# Editing a minibinder against an Rrf2 family transcriptional regulator

Target sequence: MRLSRNAHYAIRTVLDLSQRGRGRSAEIAERQGIPPAYMAKVVQGLSRAGILRTYRGTHGGVQLARSPGAVTLRDVVEASEGPFAINLCAAWGDCPCAQPCPVRATLARVQATLERELAGVTVADLAADAAGLSRGQGAR

Starting binder: SSRPSVSELLDNLRDMKDDFKDTFGEELDKVDDEAAKKGFEKIAKALEDYFDFAIDILEDFLDAN

A model of the two together, with the target as the first chain:
Amino acid sequence: MRLSRNAHYAIRTVLDLSQRGRGRSAEIAERQGIPPAYMAKVVQGLSRAGILRTYRGTHGGVQLARSPGAVTLRDVVEASEGPFAINLCAAWGDCPCAQPCPVRATLARVQATLERELAGVTVADLAADAAGLSRGQGAR
Amino acid sequence: SSRPSVSELLDNLRDMKDDFKDTFGEELDKVDDEAAKKGFEKIAKALEDYFDFAIDILEDFLDAN
Repeated sequence: MRLSRNAHYAIRTVLDLSQRGRGRSAEIAERQGIPPAYMAKVVQGLSRAGILRTYRGTHGGVQLARSPGAVTLRDVVEASEGPFAINLCAAWGDCPCAQPCPVRATLARVQATLERELAGVTVADLAADAAGLSRGQGAR
Repeated sequence: SSRPSVSELLDNLRDMKDDFKDTFGEELDKVDDEAAKKGFEKIAKALEDYFDFAIDILEDFLDAN
């Protein structure tokens, strides 16, 4: 699976919107250090996933389409990179394990556990942690 | 609290990745079919890459905040 910067920038974008509300994509990109070339793709992916709503015109911009507490880290990652879709049978094109297999069971369990961890963190949780980290920076 | 901080989640993901890597080889050794073994290795690599991706995202979040 090819990893990209889109998920990193998508997380920065949704965090900014959770804290500041509706804004212009160019202003969010500037605040968050997101290259303009990436920002259009980030907004497109998040909008297609139903995480952002976009508006055109002189009063245009982007905003969260769902509450920050309803958007998970897994949702944002999947909007940017596509689902983590390793189907054990699809890896071979034709499933070689017709019988129960401890290796297949282990891989499925680990994948489900990882996905559950990512689904357990919301944009609201990230915003709360960022606020706490910002207060702690003064002690550096 | 009822949820881990980002730092605690990051540590948990690192531990989960290491545990997966440490134990998977034993399970794989039980597979006799070489094509099945190769297929499981590809899935395990993709899953390891997914751990690394999630870890990198959280590390980037902590660096930015």

The target is an Rrf2 family transcriptional regulator from the Terrabacteria group, possibly just one domain of it. The 65-residue binder lays two helices along the target helix spanning Pro102 to Leu118, and also reaches target residues around His8, Phe84 and Asp129.

All structures and binding effects here are computed predictions, not measurements. Each round edits the parent sequence, the best binder so far.

## Round 1

The edits are p.Phe24Gly, p.Glu27Thr, p.Leu28Phe and p.Asp60Val. In the binder's first helix, Phe24 rests on target Val103 and Leu107, while Glu27 and Leu28 graze Val103. Asp60, in the second, hydrogen-bonds to target His8.

This binder is predicted to bind more weakly than the parent sequence. Phe28 reaches Val103 and Leu107, but Gly24 loses both, and Val60 cannot keep the hydrogen bond. Either loss could contribute.

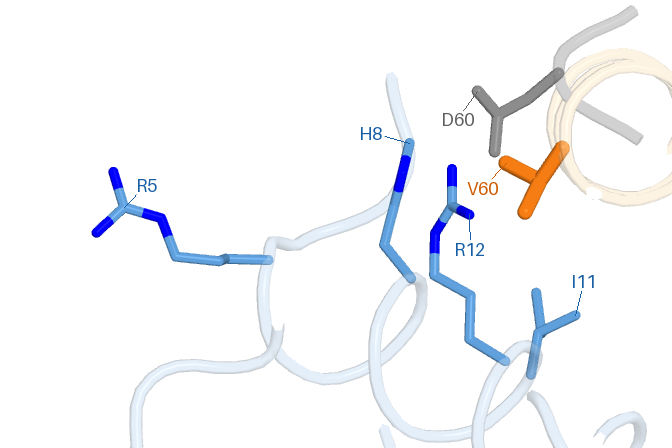
The p.Asp60Val edit near target His8 and Ile11, with the old side chain gray, the new one orange and target residues blue. Here and below, any dashes link polar atoms that lie close in one sampled model; the description keeps to bonds found in a majority of the models.

## Round 2

The edit is p.Ile57Leu, in the second helix, where isoleucine sits against target His8 and Ile11.

The modelled grip improves, making this the parent sequence. Leu57 keeps both partners and adds target Ala7. Branching farther from the backbone probably suits both this patch and the binder's helix.

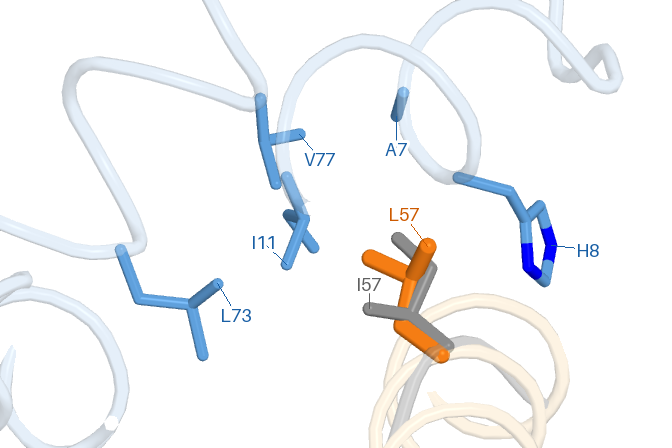
The p.Ile57Leu edit beside target Ala7, His8 and Ile11.

## Round 3

The edit p.Ala44Ser changes a second-helix residue that just brushes target Leu107.

Predicted binding comes out weaker. Ser44 also only brushes Leu107, but binder Phe40 loses that leucine and binder Leu47 loses target Phe84. A hydroxyl may disturb this nonpolar neighbourhood.

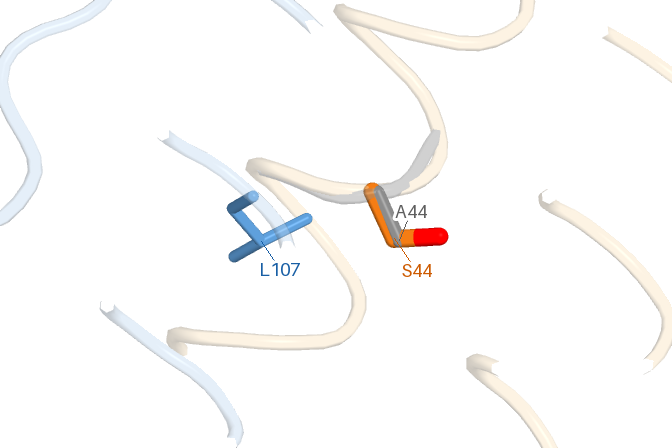
The p.Ala44Ser edit near target Leu107.

## Round 4

With p.Phe51Leu, the second helix gives up a ring lying across target Val110 and Leu114.

The model has this binder holding more loosely. Leu51 retains only Leu114, and contacts elsewhere also slip. Reduced coverage may contribute, though side-chain size need not be the whole explanation.

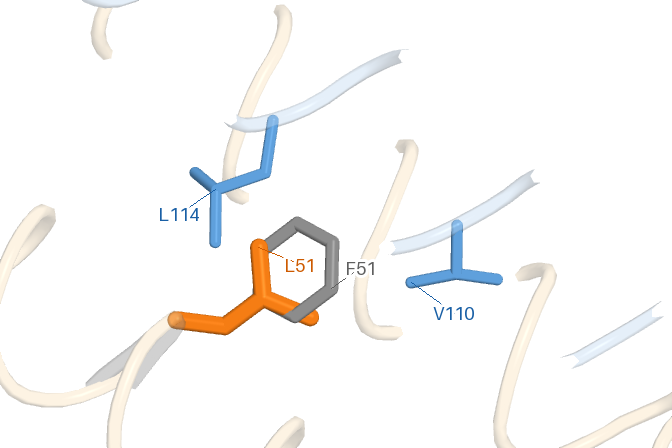
The p.Phe51Leu edit beside target Val110 and Leu114.

## Round 5

The edit p.Phe40Thr replaces a second-helix ring nestled among target Trp92, Cys101, Val103, Arg104 and Leu107.

This variant is expected to bind less tightly than the parent sequence. Thr40 touches only Val103 and is probably too short to span the pocket.

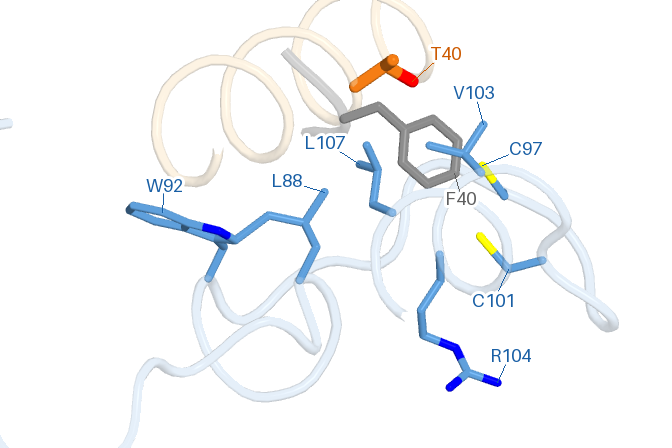
The p.Phe40Thr edit among target Trp92, Cys101, Val103, Arg104 and Leu107.

## Round 6

The edits are p.Leu13Val, p.Phe51Ile and p.Leu62Val. First-helix Leu13 touches target Glu117, Phe51 covers target Val110 and Leu114, and Leu62 has no lasting partner.

Predicted binding stays about level, and the parent sequence is kept. Ile51 only skims its partners, and binder Asn12 loses its hydrogen bond to Glu117. Val13 now meets Leu114 and binder Met16 meets Val110, perhaps covering what the ring leaves bare.

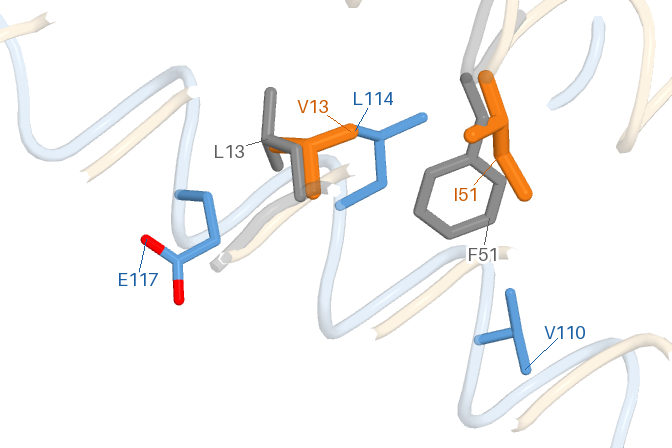
The p.Phe51Ile and p.Leu13Val edits near target Val110, Leu114 and Glu117.

## Round 7

This round combines p.Phe24Arg, p.Phe40Trp and p.Ala46Leu. Both binder rings touch target Val103 and Leu107, while second-helix Ala46 meets target Phe84.

This binder is predicted to bind far more weakly and cannot be placed reliably. Buried charge or crowding is plausible, but no single edit can be blamed.

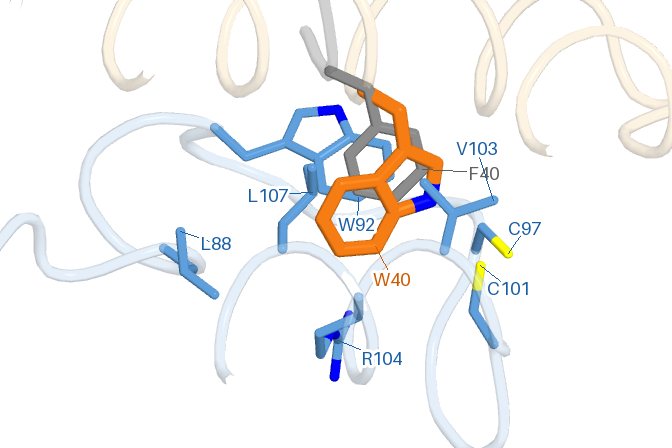
The p.Phe40Trp edit with target Trp92, Val103 and Leu107.

## Round 8

The edit p.Asn12Gly removes a first-helix side chain that hydrogen-bonds to target Glu117.

The modelled grip is much worse. Gly12 makes no lasting contact, and binder Leu13 also leaves Glu117. Round 6 lost the same bond without a net cost, so glycine's tendency to loosen helices may matter too.

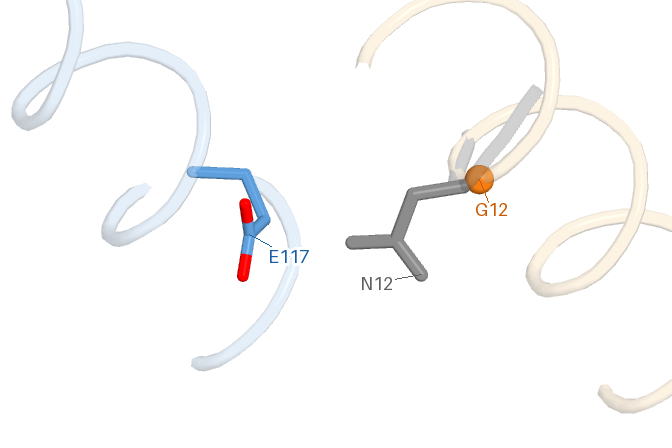
The p.Asn12Gly edit opposite target Glu117.

## Round 9

The edit is p.Phe61Trp, late in the second helix, where phenylalanine fits among target Leu15, Leu126, Asp129 and Ala130.

Computed binding comes out far weaker. Trp61 gains target Ile11 but loses Asp129, and binder Leu13 leaves target Glu117. The contacts hardly explain so large a drop; the bigger ring may shift the binder.

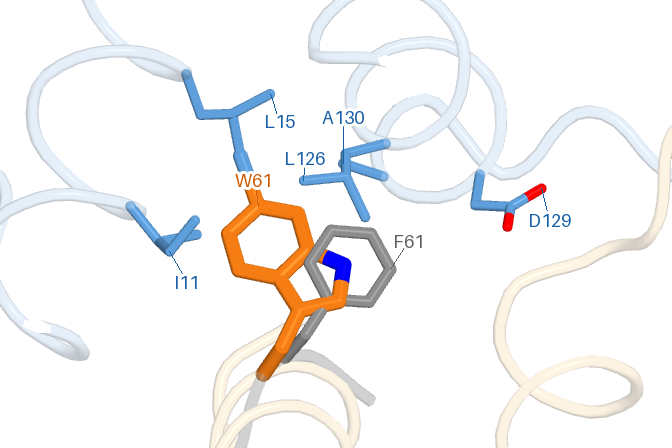
The p.Phe61Trp edit among target Ile11, Leu15, Leu126, Asp129 and Ala130.

## Round 10

The edits are p.Arg3Asn, p.Phe40Lys and p.Asp56Thr. Arg3, in the binder's opening loop, forms salt bridges with target Asp125 and Asp129. Phe40 occupies its pocket, and second-helix Asp56 hydrogen-bonds to target His8.

This binder is predicted to hold much like the parent sequence, which stays. Asn3 hydrogen-bonds to Asp125, Thr56 leans on His8, and Lys40 meets target Cys89, Cys97 and Val103. Lysine's long stem may partly stand in for the ring.

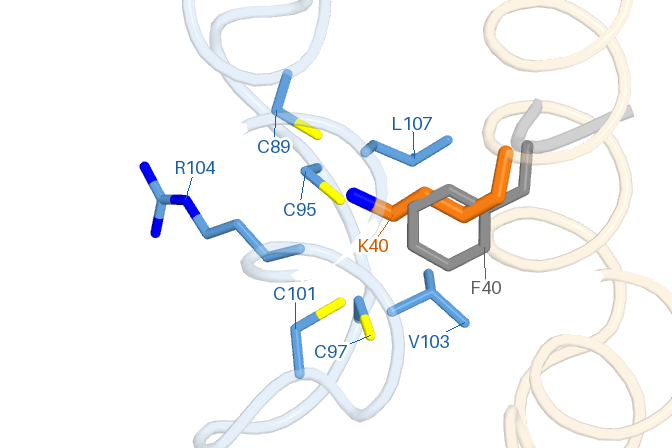
The p.Phe40Lys edit near target Cys89, Cys97 and Val103.

## Round 11

The edit p.Phe20Tyr adds a hydroxyl to a first-helix ring resting on target Leu107 and Val110.

This variant is expected to bind far less tightly, and its position is uncertain. The hydroxyl may be costly to bury against these nonpolar residues.

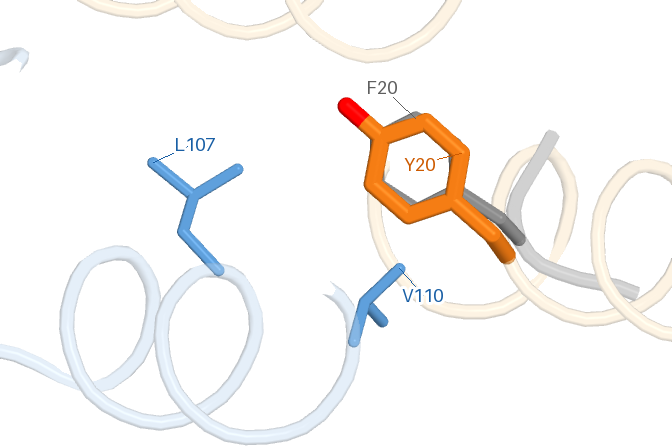
The p.Phe20Tyr edit with target Leu107 and Val110.

## Round 12

The edits are p.Leu9Arg, p.Leu13Met and p.Phe51Met. First-helix Leu9 touches target Glu117 and Val121, Leu13 touches Glu117, and Phe51 covers target Val110 and Leu114.

Predicted binding goes down. Both methionines keep their predecessors' partners, and Arg9 forms a salt bridge with Glu117. However, Arg9 leaves Val121 and binder Arg3 loses its salt bridge to target Asp129, possibly outweighing that gain.

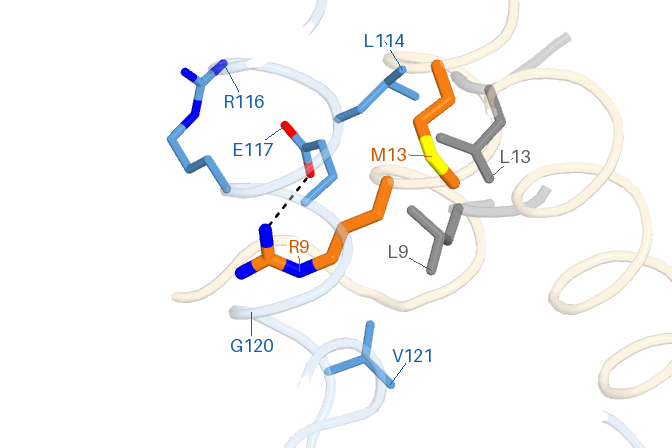
The p.Leu9Arg and p.Leu13Met edits near target Leu114, Glu117 and Val121.

## Round 13

This round brings p.Arg3His, p.Ser5Tyr and p.Ala35Lys. Arg3 pairs with target Asp125 and Asp129, first-helix Ser5 grazes Asp129, and second-helix Ala35 grazes target Trp92.

This binder is predicted to bind more strongly and becomes the parent sequence. His3 gives up the salt bridges but touches Asp129 and target Leu133. Tyr5 lies against both aspartates, its backbone hydrogen-bonding to Asp129, while Lys35 has no lasting partner. Broader ring contact may help, but the edits are not tested separately.

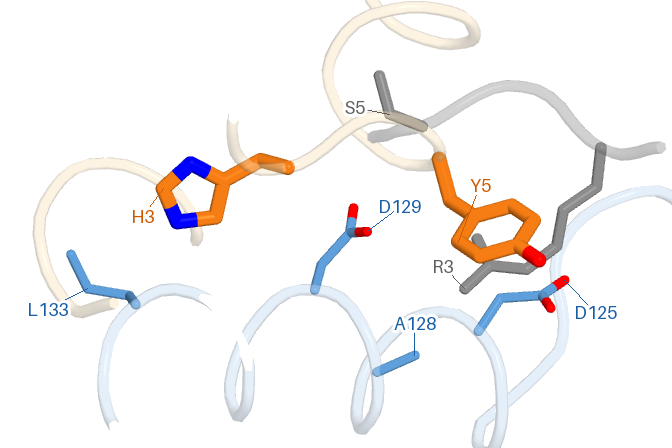
The p.Arg3His and p.Ser5Tyr edits near target Asp125, Asp129 and Leu133, with the old binder overlaid on the new pose.

## Round 14

The edit p.Tyr50Lys replaces a second-helix ring touching target Phe84, Leu114 and Leu118.

The modelled grip is about the same, so the parent sequence stands. Lys50 leaves the leucines, lies along Phe84 and target Ile86, and hydrogen-bonds to the Phe84 backbone, perhaps an even trade.

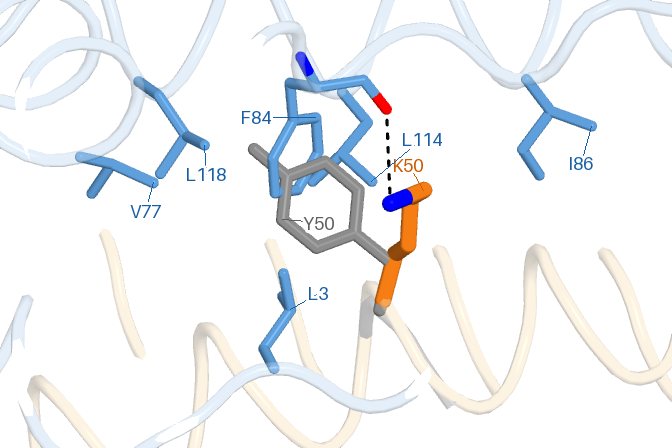
The p.Tyr50Lys edit among target Phe84, Ile86, Leu114 and Leu118.

## Round 15

The edits are p.Phe20Val, p.Leu28Phe, p.Asp56Glu and p.Leu58Arg. Phe20 covers target Leu107 and Val110, while Leu28, Asp56 and Leu58 lightly touch target Val103, Arg2 and Leu73, respectively.

Computed binding comes out far weaker, with no dependable placement. Losing the ring at position 20 or adding charge near Leu73 could be responsible.

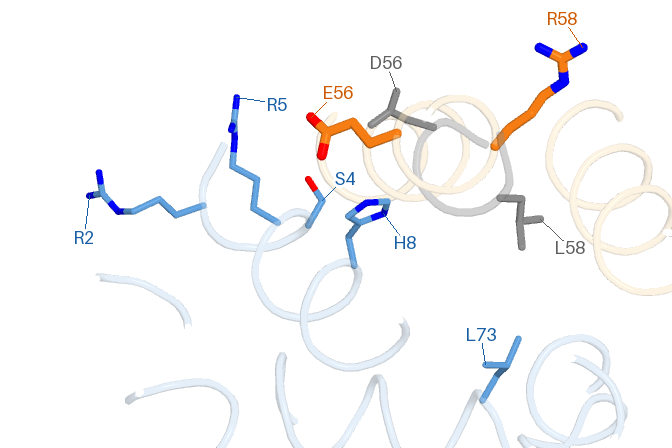
The p.Asp56Glu and p.Leu58Arg edits with target Arg2, His8 and Leu73.

## Round 16

The edits are p.Met16Leu, p.Thr23Glu, p.Gly39Glu and p.Ala44Gly. In the first helix, Met16 touches target Thr113, Leu114 and Glu117, and Thr23 has no lasting partner. Gly39 and Ala44 graze target Trp92 and Leu107, respectively.

The model has this binder holding more tightly, and it becomes the parent sequence. Leu16 keeps Thr113 and Leu114, and Glu23 forms a salt bridge with target Arg109. Glu39 and Gly44 contribute little direct contact. The charge pair is a plausible benefit, though no variant isolates it.

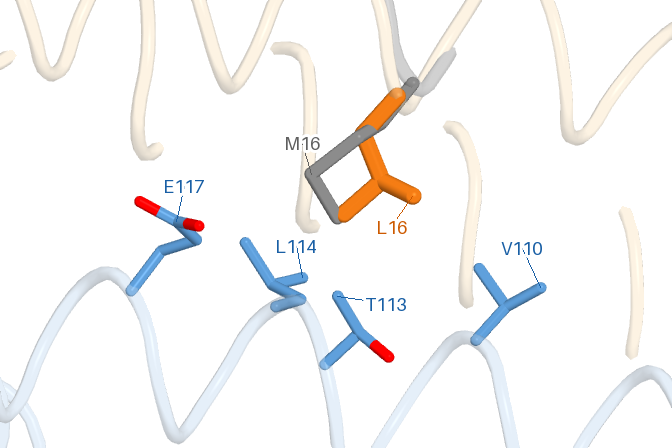
The p.Met16Leu edit beside target Thr113, Leu114 and Glu117.

## Round 17

The edits are p.Phe20Tyr, p.Phe51Glu and p.Phe53Gln. Phe20 covers target Leu107 and Val110, Phe51 covers Val110 and target Leu114, and second-helix Phe53 meets target Leu3, Ala7 and Glu81.

This variant is expected to bind less tightly. Tyr20 keeps both partners here, so its hydroxyl can be accommodated, but Glu51 loses Val110 and Gln53 only skims target Leu3 and Ser4. Polar groups probably suit these largely nonpolar patches poorly.

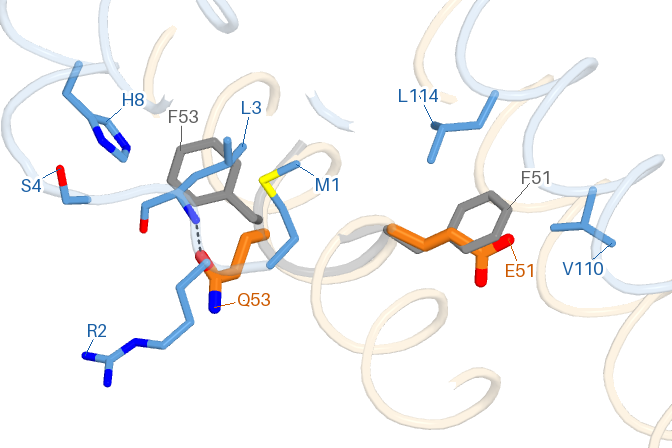
The p.Phe53Gln and p.Phe51Glu edits near target Leu3, Val110 and Leu114.

## The resulting binder

The best design carries the edits from rounds 2, 13 and 16. It is predicted to bind far better than the starting binder, with a confidently modelled interface.

Final binder: SSHPYVSELLDNLRDLKDDFKDEFGEELDKVDDEKAKKEFEKIGKALEDYFDFAIDLLEDFLDAN

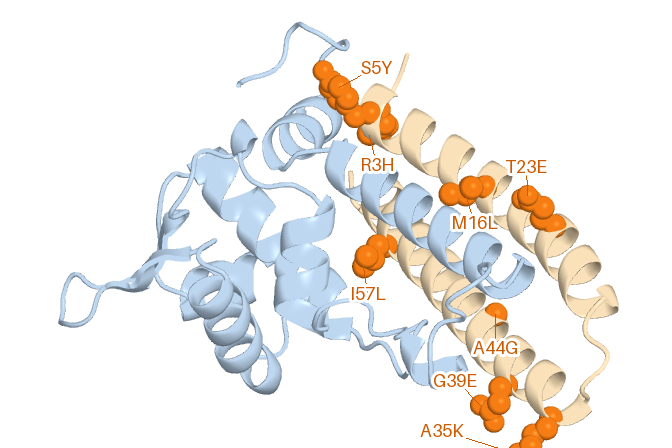
The final complex, with the target pale blue, the binder pale orange and side chains differing from the start as orange spheres.

## What this target wants

The predictions favor nonpolar coverage of target Val103, Leu107, Val110 and Leu114, supplied by binder Phe20, Phe24, Phe40 and Phe51 with Leu16, Ile43 and Leu47. They also favor leucine at binder position 57 and phenylalanine at 61. Position 50 accepts tyrosine or lysine, while Lys40 and Ile51 break even only alongside other edits.

Polar partners line the edges: binder Asn12 for target Glu117, Glu23 for Arg109, and aspartates for His8. Binder His3 and Tyr5 sit by target Asp129. Like Glu23, they are supported only as part of a group of edits.

The single edits argue against glycine at binder position 12, hydroxyl groups at 20 and 44, threonine at 40, leucine at 51 and tryptophan at 61.